Notebook on a minibinder for a bacterial ketoacyl synthase III domain

The target was a beta-ketoacyl-[acyl-carrier-protein] synthase III C-terminal domain-containing protein from bacteria. Enzymes of this family start the carbon-chain building of bacterial fatty acid synthesis.

Target sequence: MPFVRTMGDASLRVLEKAGLTKGDVDYLIPHQANIRIIDSARKRLGLPKDKVIVNLDKYGNTSSASVGIALDEAVKSGKIKKGNNIVLVAFGAGLTWAAMVLKWIKG

The binder was a minibinder of 79 residues.

Starting design: QREFIIYIEGESAGGSFSARVRIRVKNDREDRRVLRALDRLLQAFLESNGDEFREALRELERRAERSPGSLEFFNAFLR

The two are predicted to dock like this:
Amino acid sequence: MPFVRTMGDASLRVLEKAGLTKGDVDYLIPHQANIRIIDSARKRLGLPKDKVIVNLDKYGNTSSASVGIALDEAVKSGKIKKGNNIVLVAFGAGLTWAAMVLKWIKG
Amino acid sequence: QREFIIYIEGESAGGSFSARVRIRVKNDREDRRVLRALDRLLQAFLESNGDEFREALRELERRAERSPGSLEFFNAFLR
């Protein structure tokens, strides 16, 4: 991936690292992003809205706890299953970004 | 009990990093600790907070299984 400019770019970059394509993505968890950025990343990955997992903490006060709680609840409710690929992505100022692919292989 | 393979990649003006980690989570409490550590890692990287980045990374390393291809870090961020 030459230049990463968006959450979508970052997501595709980490998927390539994992040997996966956007078609392999089961869920997207954006980190501290507004709704426009989230929707753009979702569309870039070809995901319907119900595959985007966000904690609706309206004040955005703690992203770590928010993401962890959201993922844990999705697993406990049976939404996320063994074999699913979950993308966690964050994008900051100055084209700083980080992304993860969590491949759930057991449980 | 859950098990994950986690691929991580990040880039900033100061450097980049990538990793592949296999983590086994024993119970629900451990789930939240791993997921929180992942969020801490992302946040620390975005804020260029090297101390917090290393702390979050150590937390993940403590839970990583020792197996072929389990952990590999390349970054200038940790200099």

The site on the target centered on its strand from L95 to K106, which is mostly oily but carries W97, K103, W104 and K106. A helix with R13, V14, K17 and A18 lay to one side, and another with V67, G68, L71, D72, V75 and K76 lay nearby. In the starting design, the binder's strand 1 ran beside the target strand and formed backbone H-bonds to it, while the binder's helix 1 set L35, L38, L42, F45 and L46 against the oily surface.

No binding measurement supports anything below: the structures and the rankings alike are computed predictions. Each mutant was compared with the working design, meaning the best so far, and replaced it only if it ranked higher.

1. Mutant E9D/L41V ranked higher and became the working design. In strand 1, E9 had paired with target R13 by charge and touched W97. The shorter D9 paired with target K17 instead, sat against V14 and K17, and kept its backbone H-bond to A99. In helix 1, residue 41 had little contact before or after. The new ionic pair at K17 may have helped, but the two mutations were not separated.

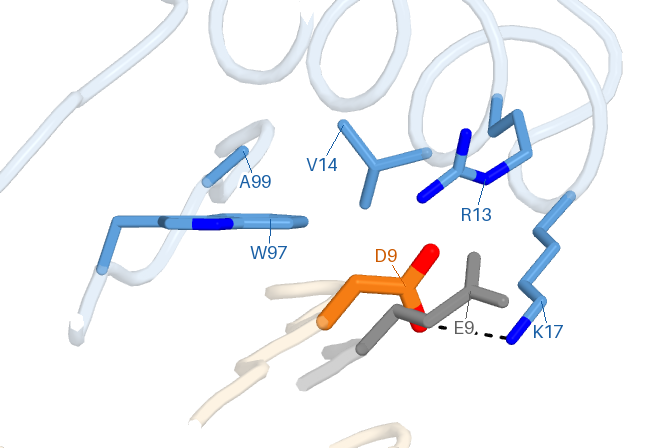
Mutation E9D, with the old side chain in gray, the new one in orange, and target residues R13, V14, K17, W97 and A99 in blue. Dashes in these pictures mark polar contacts in a single prediction; the text follows the consensus of the predictions, so the two can differ.

2. Mutant E11Y was expected to hurt, and the working design stayed as it was. Residue 11 is in strand 1 beside target W97, and both side chains lay against that tryptophan while the backbone H-bond to it held. The differences were elsewhere: binder D9 lost its ionic pair with target K17, and F4 lost touch with L71. The lost charge pairing is a possible reason for the lower rank.

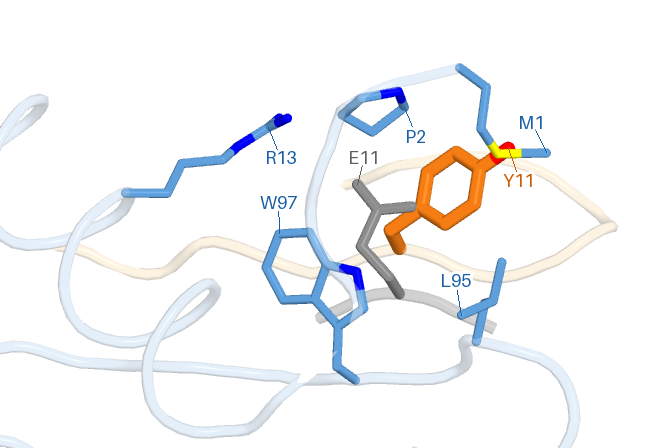
Mutation E11Y near target residues M1, P2, R13, L95 and W97.

3. Mutant R2D/F4Y/I5L/F45M ranked far lower and was dropped. The first three positions are in strand 1 and the last is in helix 1. D2 gained an ionic pair with target K106, but Y4 kept only W104 of F4's three partners (L71, L102 and W104), and L5 lost the backbone H-bond to K103. M45 touched A98 rather than T96. The whole pose moved, and the weakened strand pairing probably mattered, though no single mutation can be blamed.

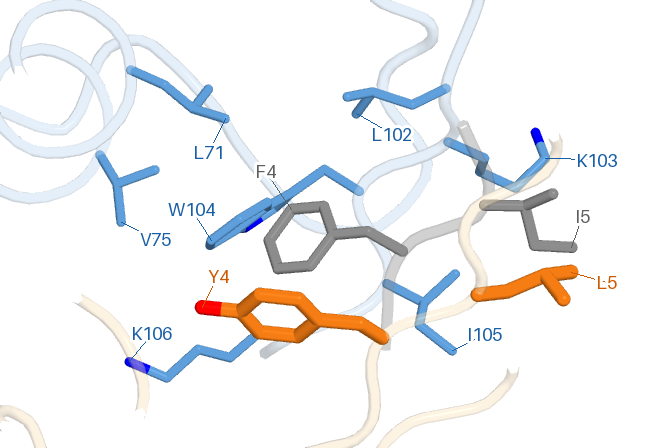
Mutations F4Y and I5L near target residues L71, V75, L102, K103, W104, I105 and K106.

4. Mutant I5S/S18A/L42A/L46H was expected to hurt badly, so the working design stood. I5 in strand 1 had touched target I105, S18 in strand 2 had an H-bond to K17, and in helix 1 L42 met M100 while L46 covered A90, G92, T96 and W97. The model could not place this mutant reliably, so it had no new contacts to read. Three oily side chains had become small or polar, which plausibly weakened the hold on an oily surface.

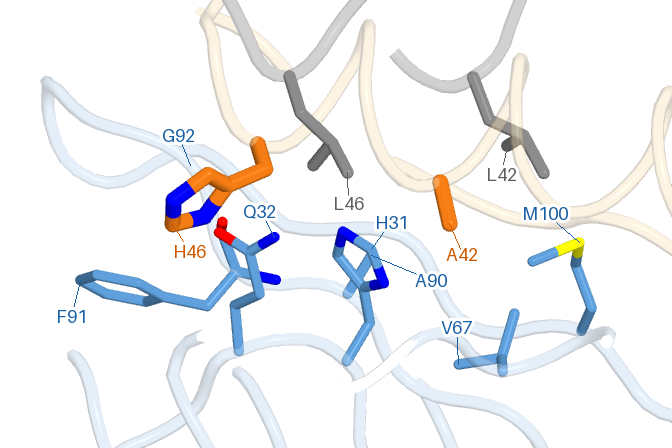
Mutations L46H and L42A near target residues H31, Q32, V67, A90, F91, G92 and M100.

5. Mutant F4Y/Y7I/D9L/S48G fell far down the ranking and was not kept. In strand 1, Y4 still met target L102 and W104 but not L71, and I7 kept its backbone H-bond to V101 with less side-chain contact. L9 touched R13, V14, K17 and W97, yet had no charge to pair with K17. Residue 48, in a loop, hardly mattered to the interface before or after. The lost ionic pair may have contributed, but the four changes came together.

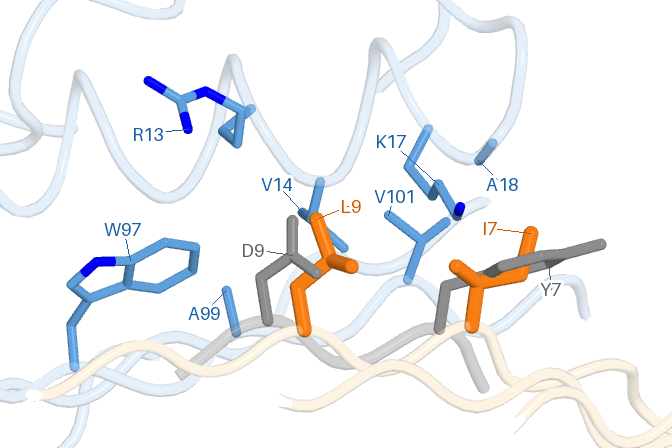
Mutations D9L and Y7I near target residues R13, V14, K17, A18, W97, A99 and V101.

6. Mutant Q43V was expected to help, and it became the working design. Q43, in helix 1, had rested against target S64, and V43 showed no lasting contact with the target in this model. Nothing in the contacts accounts for the gain.

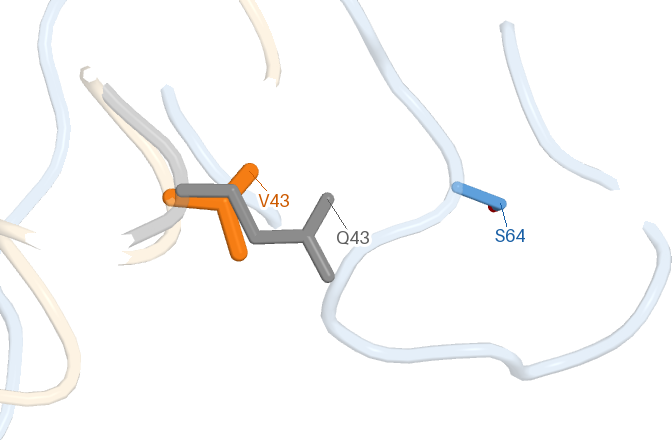
Mutation Q43V near target residue S64.

7. Mutant S18W ranked lower, leaving the working design unchanged. S18, in strand 2, had made an H-bond to target K17, whereas W18 only lay against that lysine. Contacts also slipped away from the mutated site, including F4 with L71, I6 with M100 and L46 with A98. A likely reason is bulk, since tryptophan is far larger than serine.

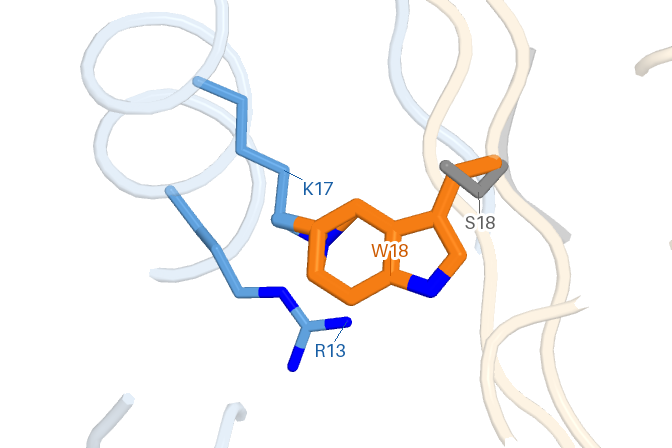
Mutation S18W near target residues R13 and K17.

8. Mutant L42R was expected to hurt badly, and it was not carried forward. L42, in helix 1, had sat against target M100. R42 left it, touched V67 and made an H-bond to the backbone of G60, while the pose shifted and D9 lost its ionic pair with K17. A charged side chain is a poor replacement for an oily one beside methionine, which probably explains much of the loss.

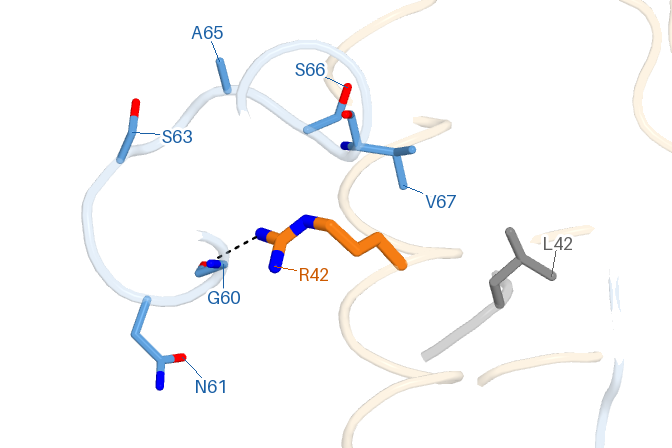
Mutation L42R, with the old binder laid onto the new pose, near target residues G60, N61, S63, A65, S66 and V67.

9. Mutant R2S/F4Y/E11Y/L42H ranked lower, and the working design remained in place. In strand 1, S2 lost most of R2's contact with target W104 and G107, Y4 kept L102 and W104 but not L71, and Y11 kept W97 but not the ionic pair E11 had made with R13. H42, in helix 1, still touched M100. Losing the acid near R13 may have cost something, in line with the earlier drop for E11Y alone.

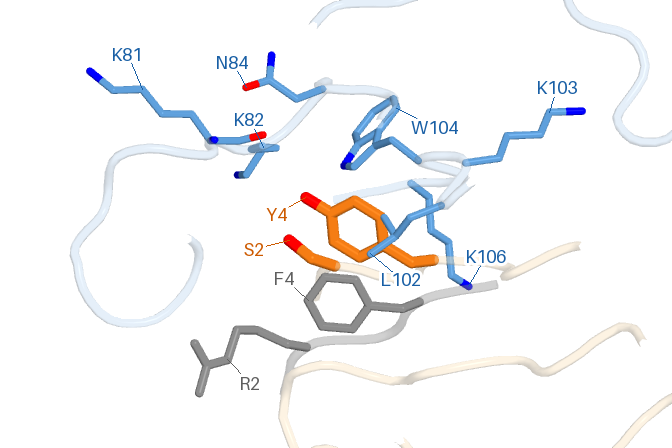
Mutations F4Y and R2S near target residues K81, K82, N84, L102, K103, W104 and K106.

10. Mutant E3L/F4Y was also expected to hurt, and the working design was kept. Both positions are in strand 1. L3 held the backbone H-bonds to target I105 and K106 and touched both residues, but it could not form E3's ionic pair with K106. Y4 again met L102 and W104 without L71. The missing negative charge beside a lysine is a plausible cause, though the pair was not split.

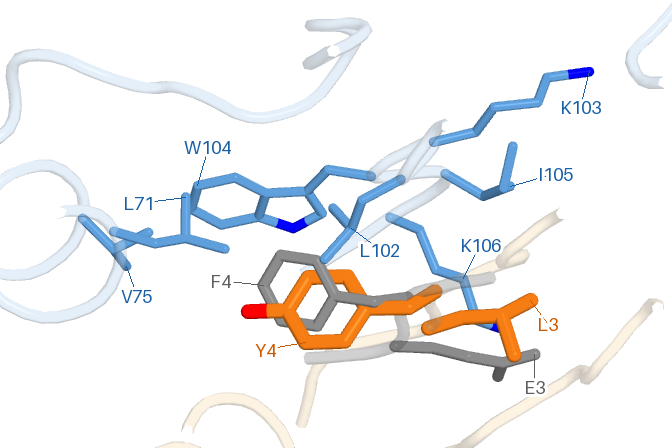
Mutations E3L and F4Y near target residues L71, V75, L102, K103, W104, I105 and K106.

11. Mutant E3M/I8L/D9N/D39T ranked far lower and was set aside. In strand 1, M3 gave up the ionic pair with target K106 and N9 gave up those with R13 and K17, although both kept their backbone H-bonds. L8 gained contact with M100. In helix 1, T39 touched S64 but lost D39's H-bond to the backbone of V67. Removing two acids from a basic stretch probably hurt, with the shares unknown.

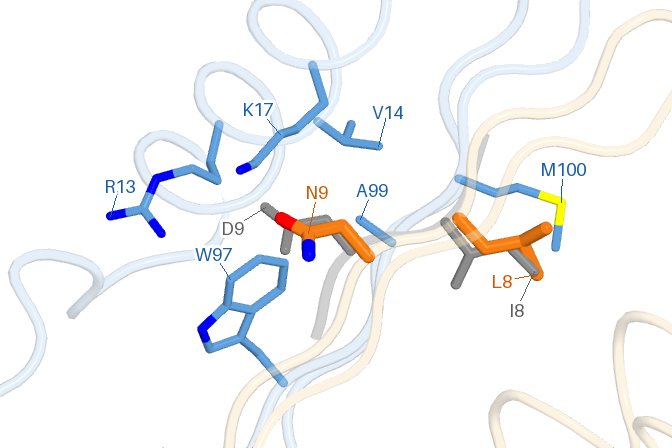
Mutations D9N and I8L near target residues R13, V14, K17, W97, A99 and M100.

12. Mutant Q1D/D9E was expected to hurt badly, so nothing was carried forward. Residue 1, at the start of strand 1, had only faint contact with target K106 and G107 either way. At position 9, D9 had paired with both R13 and K17, while the longer E9 paired only with R13 and lost V14 and K17. The loss of one ionic pair is a candidate reason, but Q1D cannot be excluded.

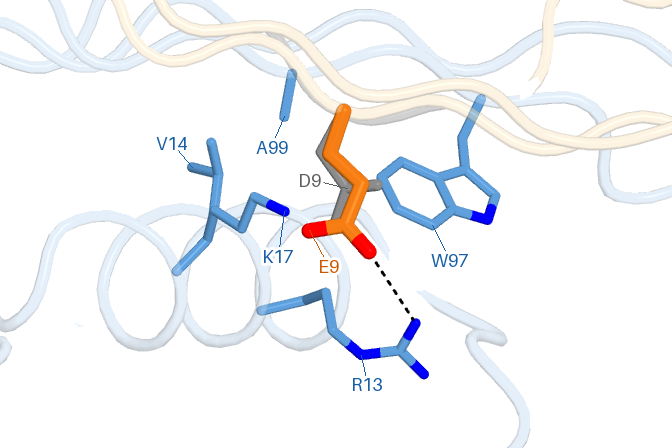
Mutation D9E near target residues R13, V14, K17, W97 and A99.

13. Mutant Q1N/R2E/D9L/E11M ranked far lower, and the working design stood. All four positions are in strand 1. E2 left target W104 and G107 for K106, L9 lost both ionic pairs, and M11 kept touching W97 but lost its backbone H-bond there and the ionic pair with R13. The unmutated E3 also lost its backbone H-bonds to I105 and K106. This loosened strand pairing probably hurt, whichever mutation caused it.

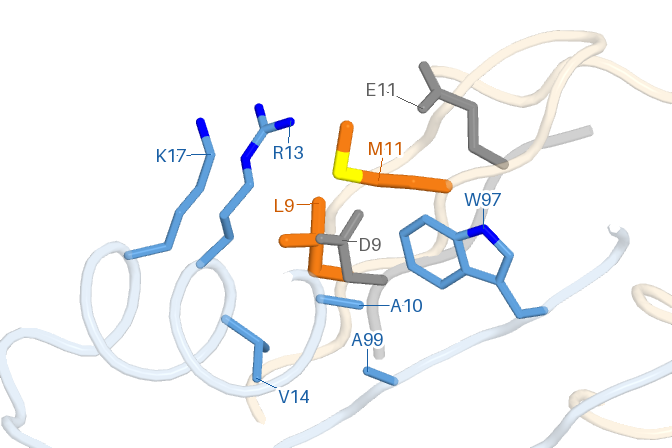
Mutations D9L and E11M near target residues A10, R13, V14, K17, W97 and A99.

14. Mutant D9G, a single mutation, was expected to hurt badly and was rejected. In strand 1, G9 kept the backbone H-bond to target A99 but lost every side-chain contact with R13, V14, K17 and W97, along with both ionic pairs. With no side chain, glycine had nothing to offer these residues, which is the likely reason.

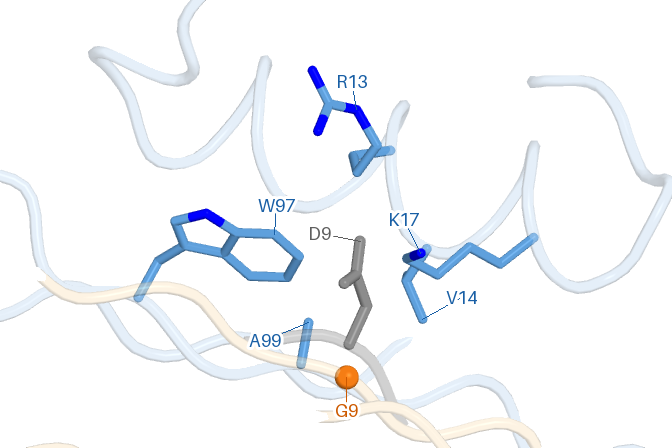
Mutation D9G near target residues R13, V14, K17, W97 and A99.

15. Mutant F4Y/D9A/L35F/D39G ranked higher and became the working design. In strand 1, Y4 kept target L102 and W104, and A9 kept K17, W97 and the backbone H-bond to A99 without any ionic pair. In helix 1, G39 lost D39's H-bond to the backbone of V67, while F35 reached G68, L71, D72, V75 and L102, where L35 had made only slight contact. The larger oily ring at 35 may have outweighed the losses, but the mutations were not tested apart.

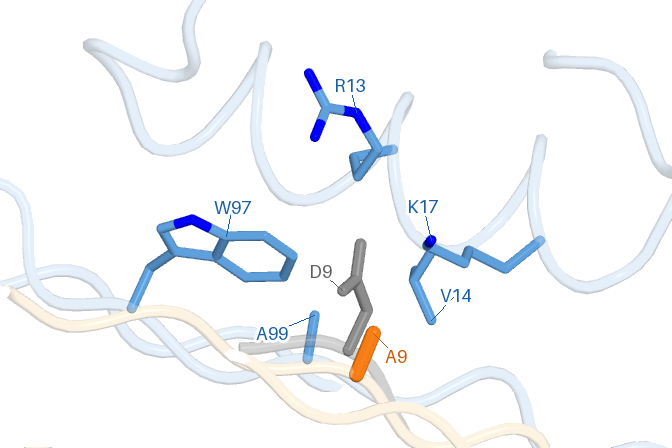
Mutation D9A near target residues R13, V14, K17, W97 and A99.

16. Mutant Y4Q/G10L ranked far lower, and the working design was retained. Both positions are in strand 1. Q4 still touched target W104 but lost L102, and L10 gained M100. Nearby, E3 lost its backbone H-bond to K106. Glutamine lacks the aromatic ring that had faced W104, a plausible part of the loss, though G10L may share the blame.

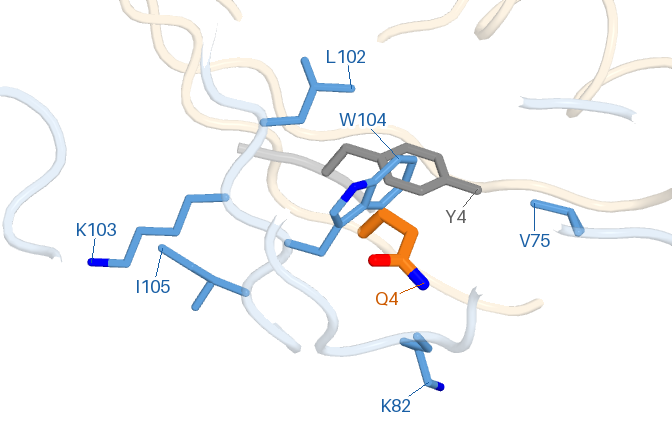
Mutation Y4Q near target residues V75, K82, L102, K103, W104 and I105.

17. Mutant I6M was expected to hurt badly, and the working design did not change. I6, in strand 1, had touched target M100 and L102, and M6 touched the same two. The only listed loss was V41's contact with M100, which seems too little to explain so large a drop.

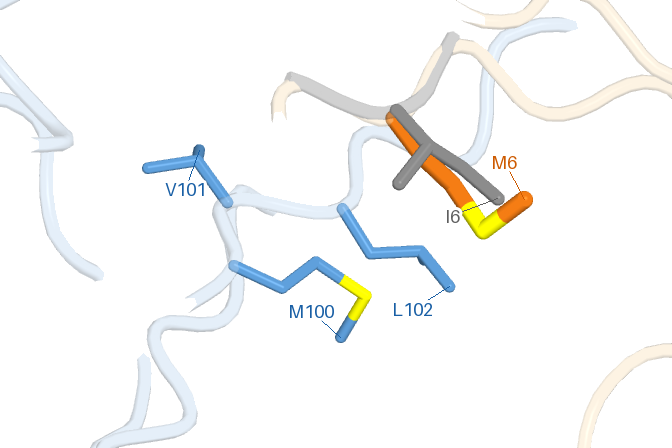
Mutation I6M near target residues M100, V101 and L102.

18. Mutant I5E/D31Q ranked about level with the working design, so it was not adopted. E5, in strand 1, kept the backbone H-bond to target K103 but lost I5's contact with I105. Q31, in helix 1, gained an H-bond to D72. The gain and the loss may have offset each other.

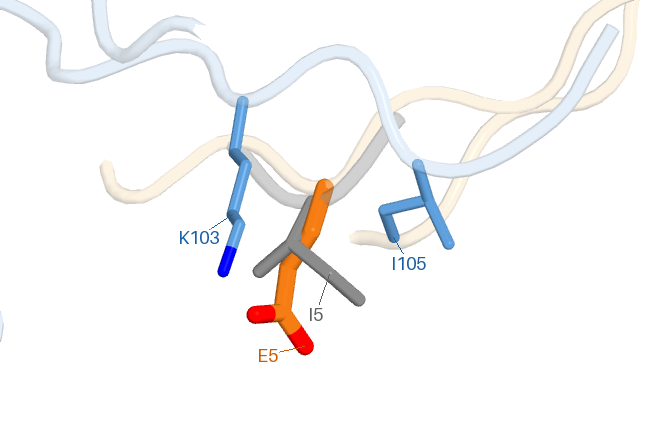
Mutation I5E near target residues K103 and I105.

19. Mutant A9R/S18T/L42F/F45W ranked far lower and was not carried forward. In strand 1, R9 moved its backbone H-bond from target A99 to V101, and the pose shifted. T18, in strand 2, lost K17. In helix 1, F42 touched more of the target than L42 had, but W45 lost nearly all of F45's contact. Placing positive R9 against positive K17 probably did not help, though four mutations were involved.

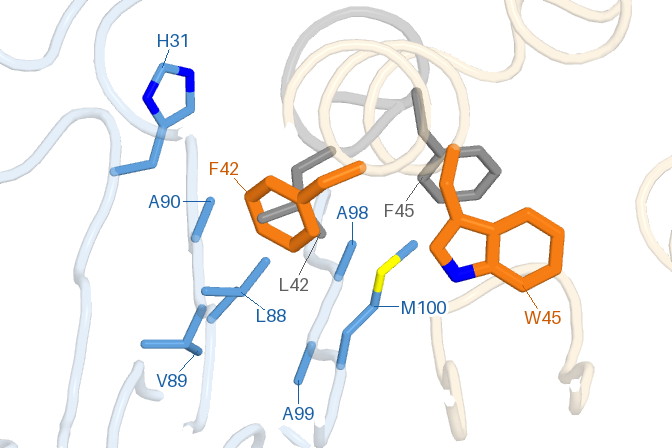
Mutations L42F and F45W near target residues H31, L88, V89, A90, A98, A99 and M100.

The working design at the end was therefore the F4Y/D9A/L35F/D39G mutant, which also carried L41V and Q43V. It ranked far higher than the starting design, and its interface was predicted with confidence.

Final design: QREYIIYIAGESAGGSFSARVRIRVKNDREDRRVFRALGRVLVAFLESNGDEFREALRELERRAERSPGSLEFFNAFLR

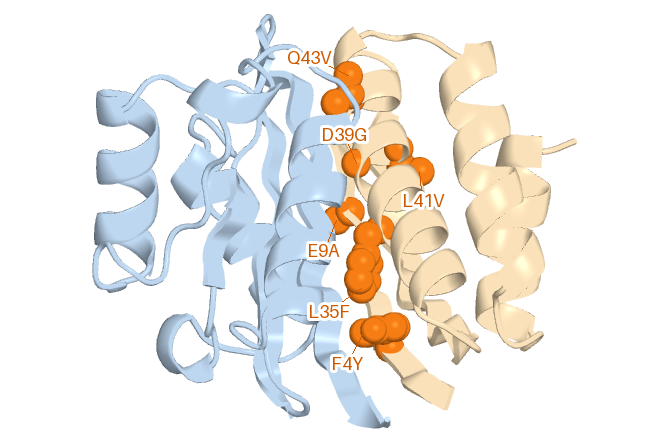
The whole final complex, with the target in pale blue, the binder in pale orange, and the side chains that differ from the start as orange spheres.

What this target wants from a binder, as far as the predictions go, is first a strand laid along its own strand. Binder residues 3, 5, 7, 9 and 11 carried that pairing through backbone H-bonds to target residues from W97 to K106, and mutants that lost part of it ranked far lower.

Side chains on that strand had distinct roles. The predictions favored glutamate at 3, near K106, and at 11, near R13 and W97; tyrosine at 11 ranked lower even alone. Position 4 suited an aromatic ring facing W104, and both phenylalanine and tyrosine appeared in working designs. Isoleucine was favored at 6, where methionine alone ranked far lower for no clear reason. Position 5 was less settled, since glutamate there, together with D31Q, made no real difference.

Position 9 depended on its surroundings. Aspartate and then alanine were each carried forward in combinations, while glycine alone ranked far lower. Leucine, asparagine and arginine appeared only in mutants that did poorly, so their own effects remain uncertain.

On helix 1, the predictions favored oily side chains against the target's oily surface: leucine at 42 and 46, phenylalanine at 45, and perhaps phenylalanine at 35. Valine at 43 ranked higher on its own. Arginine at 42 was the clearest change to avoid, and the small serine at 18, in strand 2, was favored over bulky tryptophan.